# Reshaping an antibody against a Flavobacterium PepSY-like protein

The surface this antibody covers has a phenylalanine-bearing loop flanked by acidic strands, with a histidine-bearing loop nearby. It belongs to a putative beta-lactamase-inhibitor-like, PepSY-like domain-containing protein from Flavobacterium. All structures and binding effects here are computed, not measured.

Target: MTTKFGLQKTLLLGVASILSFACTAQKTTITLAELPAAAQSFVKANFPNQATSYIIKDKDFTETEYELKFTGGAEVEFDEKGNWKEVDANRSTMPATVLPKAIADYNAAHYKGLLVEKIEKKHWGYKLEFTNDLELEFDNSGKFLRIDD

Starting Fv: VH: QVQLVQSGAEVKKPGSSVKVSCKASGGTFSDNYLSWVRQAPGQGLEWMGGIIISDGAANYAQKFQGRVTITADESTSTAYMELSSLRSEDTAVYYCARPGYVDDSGYKLSPSAMDIWGQGTTVTVSS VL: QSALTQPASVSASPGQSITISCTGTSSDVGRKDYVSWYQQHPGKAPKLLIFDVSYRPSGVSHRFSGSKSGNTASLTISGLQAEDEADYYCSSYARGGRVVFGTGTKVTVL

Backbone model:
């Protein structure tokens, strides 16, 4: 009796602690219309002919993010305001309109024929990966910084 | 620059509570996350919990759940950590700390990148 | 929540390079690029050396560098100097809004 009662109280306290902790992180499936307006505009501009496979809103204690997967395989991650953080082609075609103009111009001049697999927006600039695993870094203005081995 | 100034050292008996304050000056208080971290003598750093100051939402390490309460008062730019049911193993230096910003971009660091630390508050629990 | 695993101690002679590992899980170190490193001298608050895996705050020596592969982050101290003798901690920002520290590494300069 006392052991079972004590275990039940311990489990309730443990469950309350776990539930309290779990309530700080949630993933929910949402529709395209539920994305922030900036993200919806990005999709219309860069992926106009692709159906979405799923859209996840990931609310975690200090941050909210959105993950969009297209049926063609491409993925986009957005911040809570709907600005993109990462575009991953996942063996599909990276839309040319995703790249900042300076980066697109640099690639055309220096890496003609290479296909972009992923681009990430960092606080310092952009990290770009080609399908051959070559990685480049650019500053916030799109100026080339270095090859990242 | 932002500074975090903590309340003074405390000597407590087992079973009592302690409330440590952390006052911010220079910079924006309400835009930040603030953590409490402790370090027992000769031991490592241990995260206790933190608070999103603008909405008062706090989260706690499981070890301290039920004994720790973290609050903030935006009007005084002061955060508080209260630890109850004190034991001798709670003897430690208690720090408040928070992420800073990258100067030229305004990029806010993650909660694990605590650029700004208080001076620490020694709490001694003895019978 | 388990602490991130670090070696308890590392020692080397002045001028040598050392590397400190920090191993977590896919929920913390492997989740995102939220990995930081701290230096702590006796009696002092920790000082942030590295944030976002590899980036140094203003005023931190270029002798400190960071990297990550999978669930393991690394801090490298090149050109080891006497003042580098300290305790070193990694940290990560885990799923559910939890900060996790590593177990700590004492660096001894021989």
């Amino acid at each position: 009796m006392t052991t079972k009662f004590g275990l039940q109280k311990t489990l309730l306290l443990g469950v309350a602690s776990i539930l309290s902790f779990a309530c700080t992180a949630q993933k929910t499936t949402i529709t395209l219309a539920e994305l922030p307006a900036a993200a919806q505009s990005f999709v219309k501009a860069n992926f106009p002919n692709q159906a979405t496979s799923y859209i996840i809103k990931d609310k975690d204690f200090t941050e909210t993010e959105y993950e969009l997967k297209f049926t063609g395989g491409a993925e986009v991650e957005f911040d809570e305001k709907g600005n993109w953080k990462e575009v991953d082609a996942n063996r599909s075609t990276m839309p040319a309109t995703v790249l900042p103009k300076a980066i697109a111009d640099y690639n055309a001049a220096h890496y003609k024929g290479l296909l972009v697999e992923k681009i990430e927006k960092k606080h310092w600039g952009y990290k770009l990966e080609f399908t051959n695993d070559l990685e480049l870094e650019f500053d916030n203005s799109g100026k080339f910084l270095r090859i990242d081995d | 620059q932002v500074q975090l100034v903590q309340s003074g050292a405390e000597v407590k008996k087992p079973g009592s509570s302690v409330k440590v304050s952390c006052k911010a000056s220079g910079g924006t208080f309400s835009d930040n996350y603030l953590s409490w971290v402790r370090q027992a003598p000769g031991q490592g750093l241990e995260w206790m919990g933190g608070i999103i100051i603008s909405d008062g939402a706090a989260n706690y390490a499981q070890k301290f759940q039920g004994r720790v309460t973290i609050t903030a008062d935006e009007s005084t730019s002061t955060a508080y950590m209260e630890l109850s049911s004190l034991r001798s193993e709670d003897t430690a230096v208690y720090y408040c700390a928070r992420p800073g910003y990258v100067d030229d971009s305004g990029y806010k660091l993650s909660p694990s990148a605590m650029d700004i630390w208080g001076q620490g508050t020694t709490v001694t629990v003895s019978s | 929540q388990s602490a991130l695993t670090q070696p308890a101690s590392v020692s080397a002679s002045p001028g040598q390079s050392i590397t400190i590992s920090c191993t977590g899980t896919s929920s913390d170190v492997g989740r995102k690029d939220y990995v930081s490193w701290y230096q702590q001298h006796p009696g002092k608050a920790p000082k942030l050396l590295i944030f976002d895996v590899s980036y140094r705050p203003s005023g931190v020596s270029h002798r400190f560098s960071g990297s990550k592969s999978g669930n393991t982050a690394s801090l490298t101290i090149s050109g080891l100097q006497a003042e580098d003798e300290a305790d070193y901690y990694c940290s990560s920002y885990a799923r559910g809004g939890r900060v996790v520290f590593g177990t700590g590494t004492k660096v001894t300069v021989l």

H: and L: mark heavy- and light-chain residues, numbered sequentially along each chain; unprefixed residues are the target's. Each trial modifies the reference, the best design so far.

## Trial 1: H:I52R/L:Y55R

H:I52 in CDR-H2 rests against F61 and T62, while L:Y55 in CDR-L2 grazes H123. The predicted effect is neutral, so the reference stays.

In a shifted pose, H:R52 hydrogen-bonds to the F61 backbone. L:R55 meets W124 and pairs with E137, but sits near the like-charged R146. Salt bridges to D60 and E63 disappear elsewhere, so gains and losses may cancel.

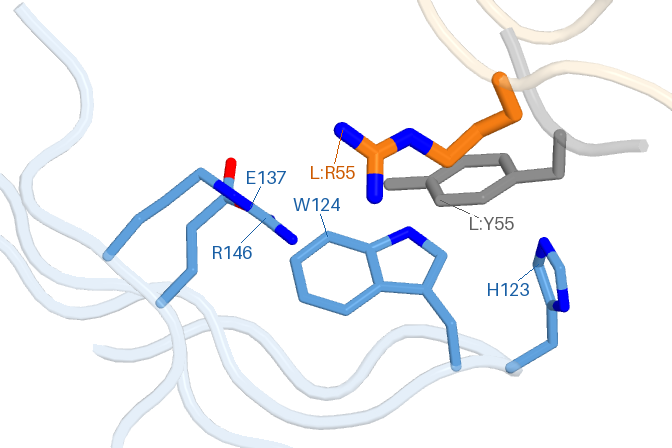
L:Y55R near H123, W124, E137 and R146, with the old side chain gray, the new one orange and the target blue. In every panel, a dashed line is a polar contact in that particular model; the discussion ignores those that don't recur across predictions.

## Trial 2: H:I52F

Phenylalanine replaces the same isoleucine beside F61 and T62. The predicted effect is strongly negative, with no reliable binding pose. Since flexible arginine was tolerated in trial 1, a rigid ring may be the wrong shape here.

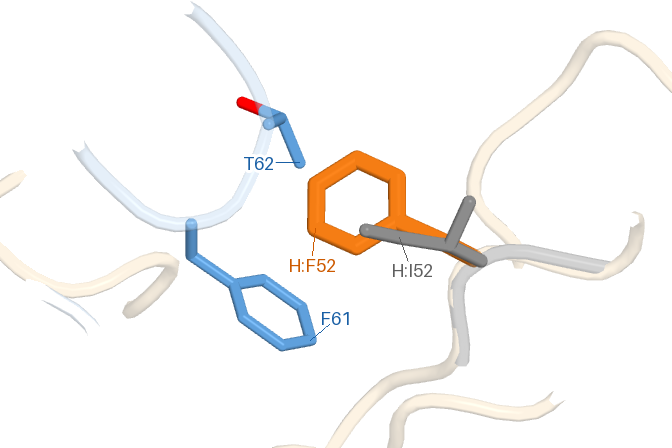
H:I52F laid onto the reference pose beside F61 and T62.

## Trial 3: L:Y55F/L:G96R

L:Y55 only brushes H123, whereas L:G96 in CDR-L3 hydrogen-bonds through its backbone to T24 and D60. Together the replacements have a strongly negative predicted effect, and the pose becomes uncertain. Losing glycine is the more drastic change, though this pair cannot settle the cause.

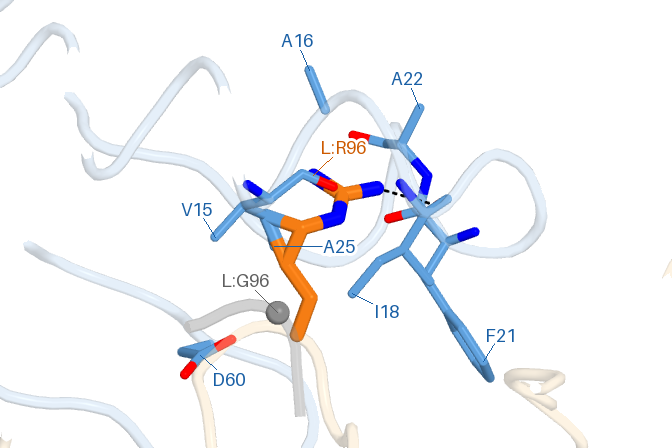
L:G96R with F21, A25 and D60.

## Trial 4: L:G96I/L:G97Y

Both CDR-L3 glycines make backbone hydrogen bonds to D60, and L:G96 also reaches T24. The predicted effect is sharply negative, leaving no dependable complex. Bulky side chains may stop this loop from bringing its backbone close to the target.

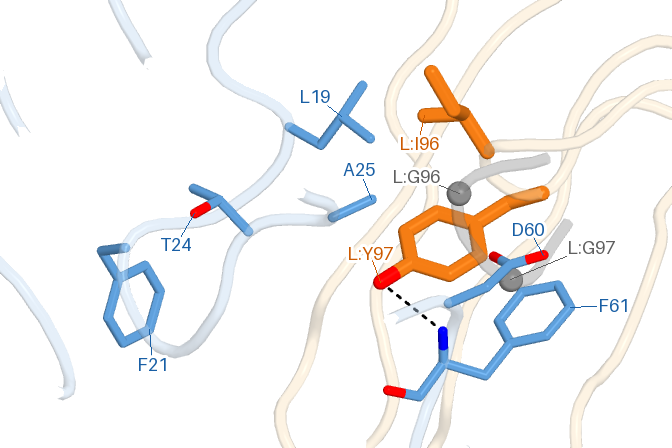
L:G96I/L:G97Y with T24, D60 and F61.

## Trial 5: H:Y107F

H:Y107 in CDR-H3 lies against H123. Removing its hydroxyl has a neutral predicted effect and is not kept. The pose shifts, but the ring still meets H123, suggesting that the hydroxyl contributes little.

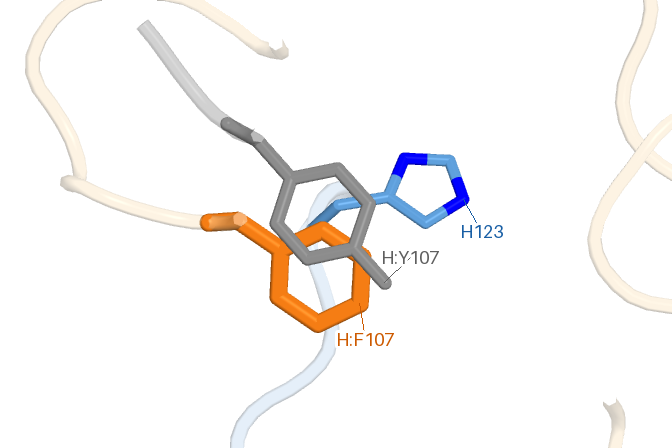
H:Y107F beside H123, with the old binder laid onto the new pose.

## Trial 6: H:Y107H/L:R95N

H:Y107 contacts H123, and L:R95 in CDR-L3 forms salt bridges with D58 and D60. The predicted effect is heavily negative, and no trustworthy pose emerges. Removing a positive charge from this acidic strand could explain it, but the histidine may contribute.

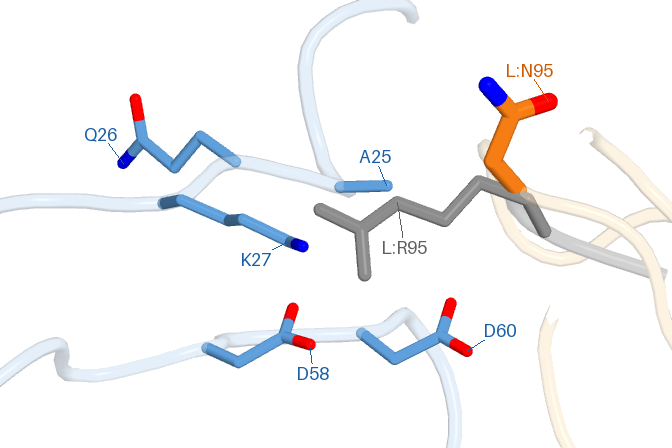
L:R95N with K27, D58 and D60.

## Trial 7: H:Y107H/L:G97R

The tyrosine against H123 again becomes histidine, and L:G97, backbone-bonded to D60, becomes arginine. A strongly negative predicted effect follows, with the binder's placement unresolved. Arginine's charge should suit the acidic surroundings, so its bulk or the accompanying histidine may be responsible.

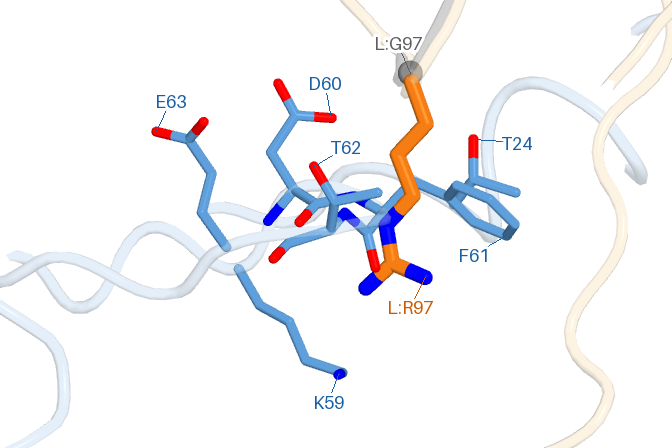
L:G97R laid onto the reference pose near D60, F61 and E63.

## Trial 8: L:D33N

L:D33 in CDR-L1 forms a salt bridge with K122. The predicted effect is neutral, and the aspartate stays. Asparagine makes no lasting target contact, so the bridge seems dispensable, perhaps because water competes for both charges.

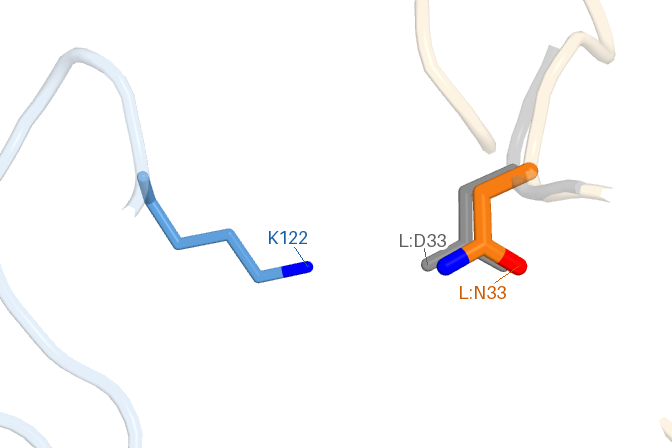
L:D33N beside K122.

## Trial 9: H:Y107D/L:Y55T

Both tyrosines face H123, H:Y107 closely and L:Y55 marginally. With a neutral predicted effect, the pair is not carried forward. H:D107 almost loses H123, while L:T55 and L:D52 gain hydrogen bonds to it. The light chain may be compensating for the heavy.

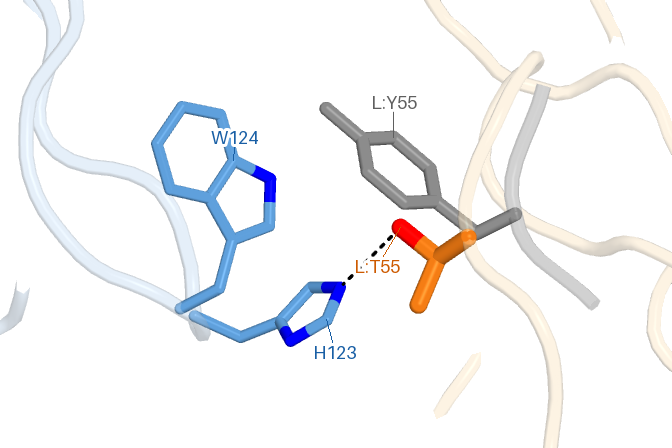
L:Y55T with H123 and W124.

## Trial 10: L:G96R

Arginine alone replaces the glycine whose backbone binds T24 and D60. The predicted effect is strongly negative, and no credible pose remains. This replacement is therefore enough to account for trial 3. The loop probably needs glycine's small size or backbone freedom.

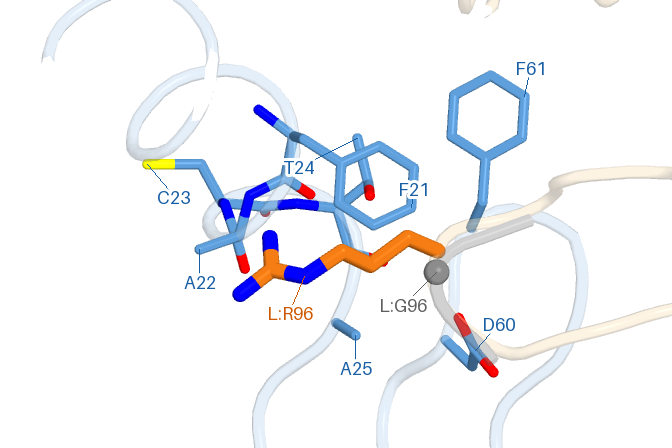
L:G96R laid onto the reference pose near T24, A25 and D60.

## Trial 11: H:Y33L/H:Y107L

H:Y33 in CDR-H1 sits against F61 and T62, and H:Y107 against H123. The predicted effect is clearly positive, making this the new reference.

H:L33 preserves the old contacts, while H:L107 extends across K121, K122 and H123. H:D103 and H:S105 gain hydrogen bonds to H123, although L:K32 loses its bridge to E63. Leucine may nestle against the lysines' hydrocarbon stems and let CDR-H3 settle closer, but neither replacement is tested alone.

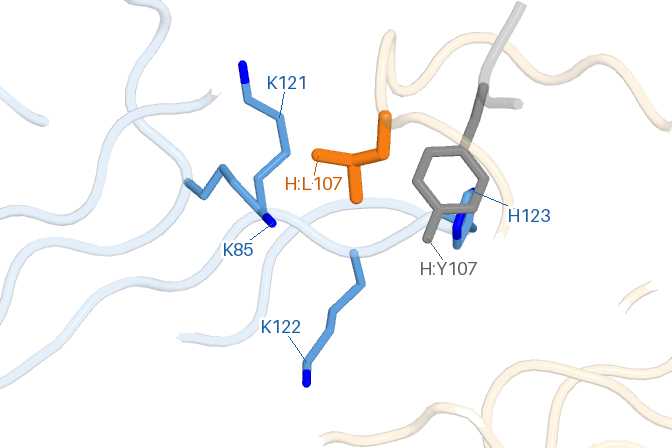
H:Y107L with K121, K122 and H123, the old binder laid onto the new pose.

## Trial 12: H:G106N/L:G97A

H:G106 in CDR-H3 has no persistent target contact; L:G97 backbone-bonds to D60. Against the leucine-bearing reference, the predicted effect is severely negative, with no convincing pose. Even small side chains can restrict a glycine turn, and either loop could be affected.

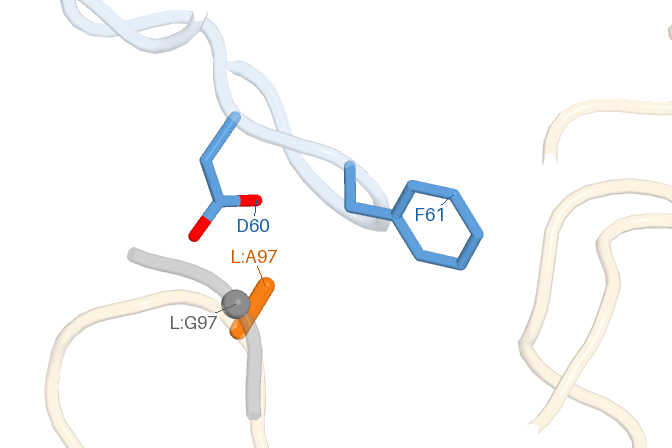
L:G97A with D60 and F61.

## Trial 13: H:D104Y/L:G96Y

H:D104 in CDR-H3 touches N140, and L:G96 makes its backbone bonds to T24 and D60. These tyrosines have a strongly negative predicted effect.

H:Y104 merely skims H123. L:Y96 leans on A25 and keeps the D60 bond but not the T24 one, while L:R31 loses its bridge to D60. Distortion around CDR-L3 is plausible, though the contacts do not fully explain so large a drop.

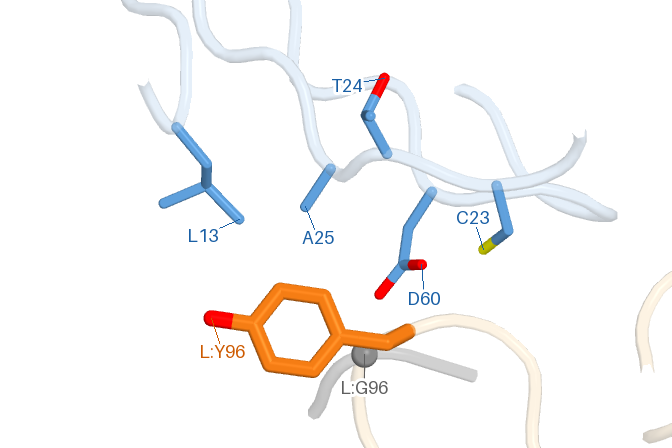
L:G96Y with T24, A25 and D60.

## Trial 14: L:Y93V

L:Y93 in CDR-L3 hydrogen-bonds to T62 and lies against T62 and E63. Here the predicted effect is plainly positive, and valine joins the reference.

L:V93 makes no sustained target contact. L:K32 regains E63 as L:R31 loses it, and L:D52 hydrogen-bonds to H123, while H:I52 releases T62 and H:L109 releases H123. Removing the ring may let neighboring loops seat better, though the contacts alone leave the cause open.

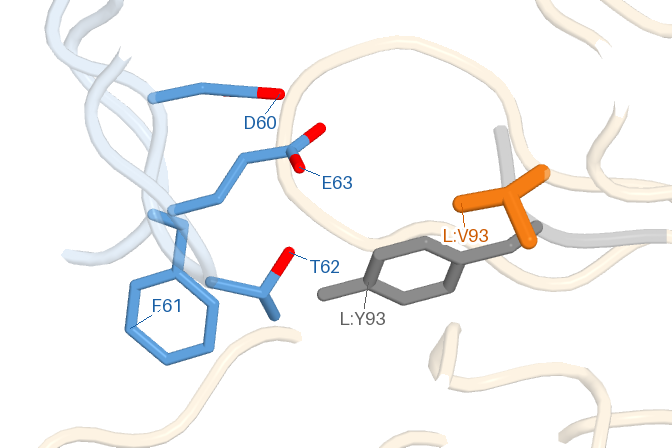
L:Y93V with D60, F61, T62 and E63.

## The resulting design

The best design carries H:Y33L/H:Y107L/L:Y93V. It is predicted to improve on the start, with moderate confidence in its interface.

Final Fv: VH: QVQLVQSGAEVKKPGSSVKVSCKASGGTFSDNLLSWVRQAPGQGLEWMGGIIISDGAANYAQKFQGRVTITADESTSTAYMELSSLRSEDTAVYYCARPGYVDDSGLKLSPSAMDIWGQGTTVTVSS VL: QSALTQPASVSASPGQSITISCTGTSSDVGRKDYVSWYQQHPGKAPKLLIFDVSYRPSGVSHRFSGSKSGNTASLTISGLQAEDEADYYCSSVARGGRVVFGTGTKVTVL

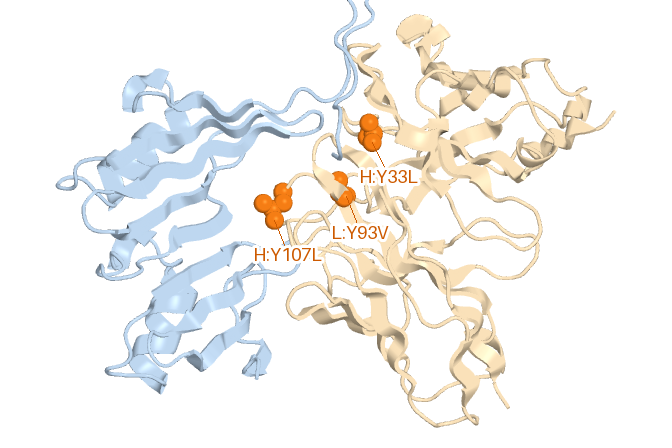
The final complex, target pale blue and binder pale orange, with changed side chains as orange spheres.

## What this target wants

Around F61 and T62, the predictions favor aliphatic side chains such as H:L33, H:I52 and H:P111, with a compact valine at L:93. Phenylalanine at H:52 is best avoided.

Along the acidic strands, the favored model places L:R95 against D58 and L:K32 against E63 and E65, with L:Y34 hydrogen-bonding to E63. H:K108 adds a bridge to E80.

At K121 through H123, it combines nonpolar contact from H:L107 with hydrogen bonds to H123 from H:D103, H:S105 and L:D52. The bridge from L:D33 to K122 appears optional.

Above all, the predictions favor keeping L:G96 and L:G97. Every design replacing either fares much worse, although only L:G96R shows this in isolation.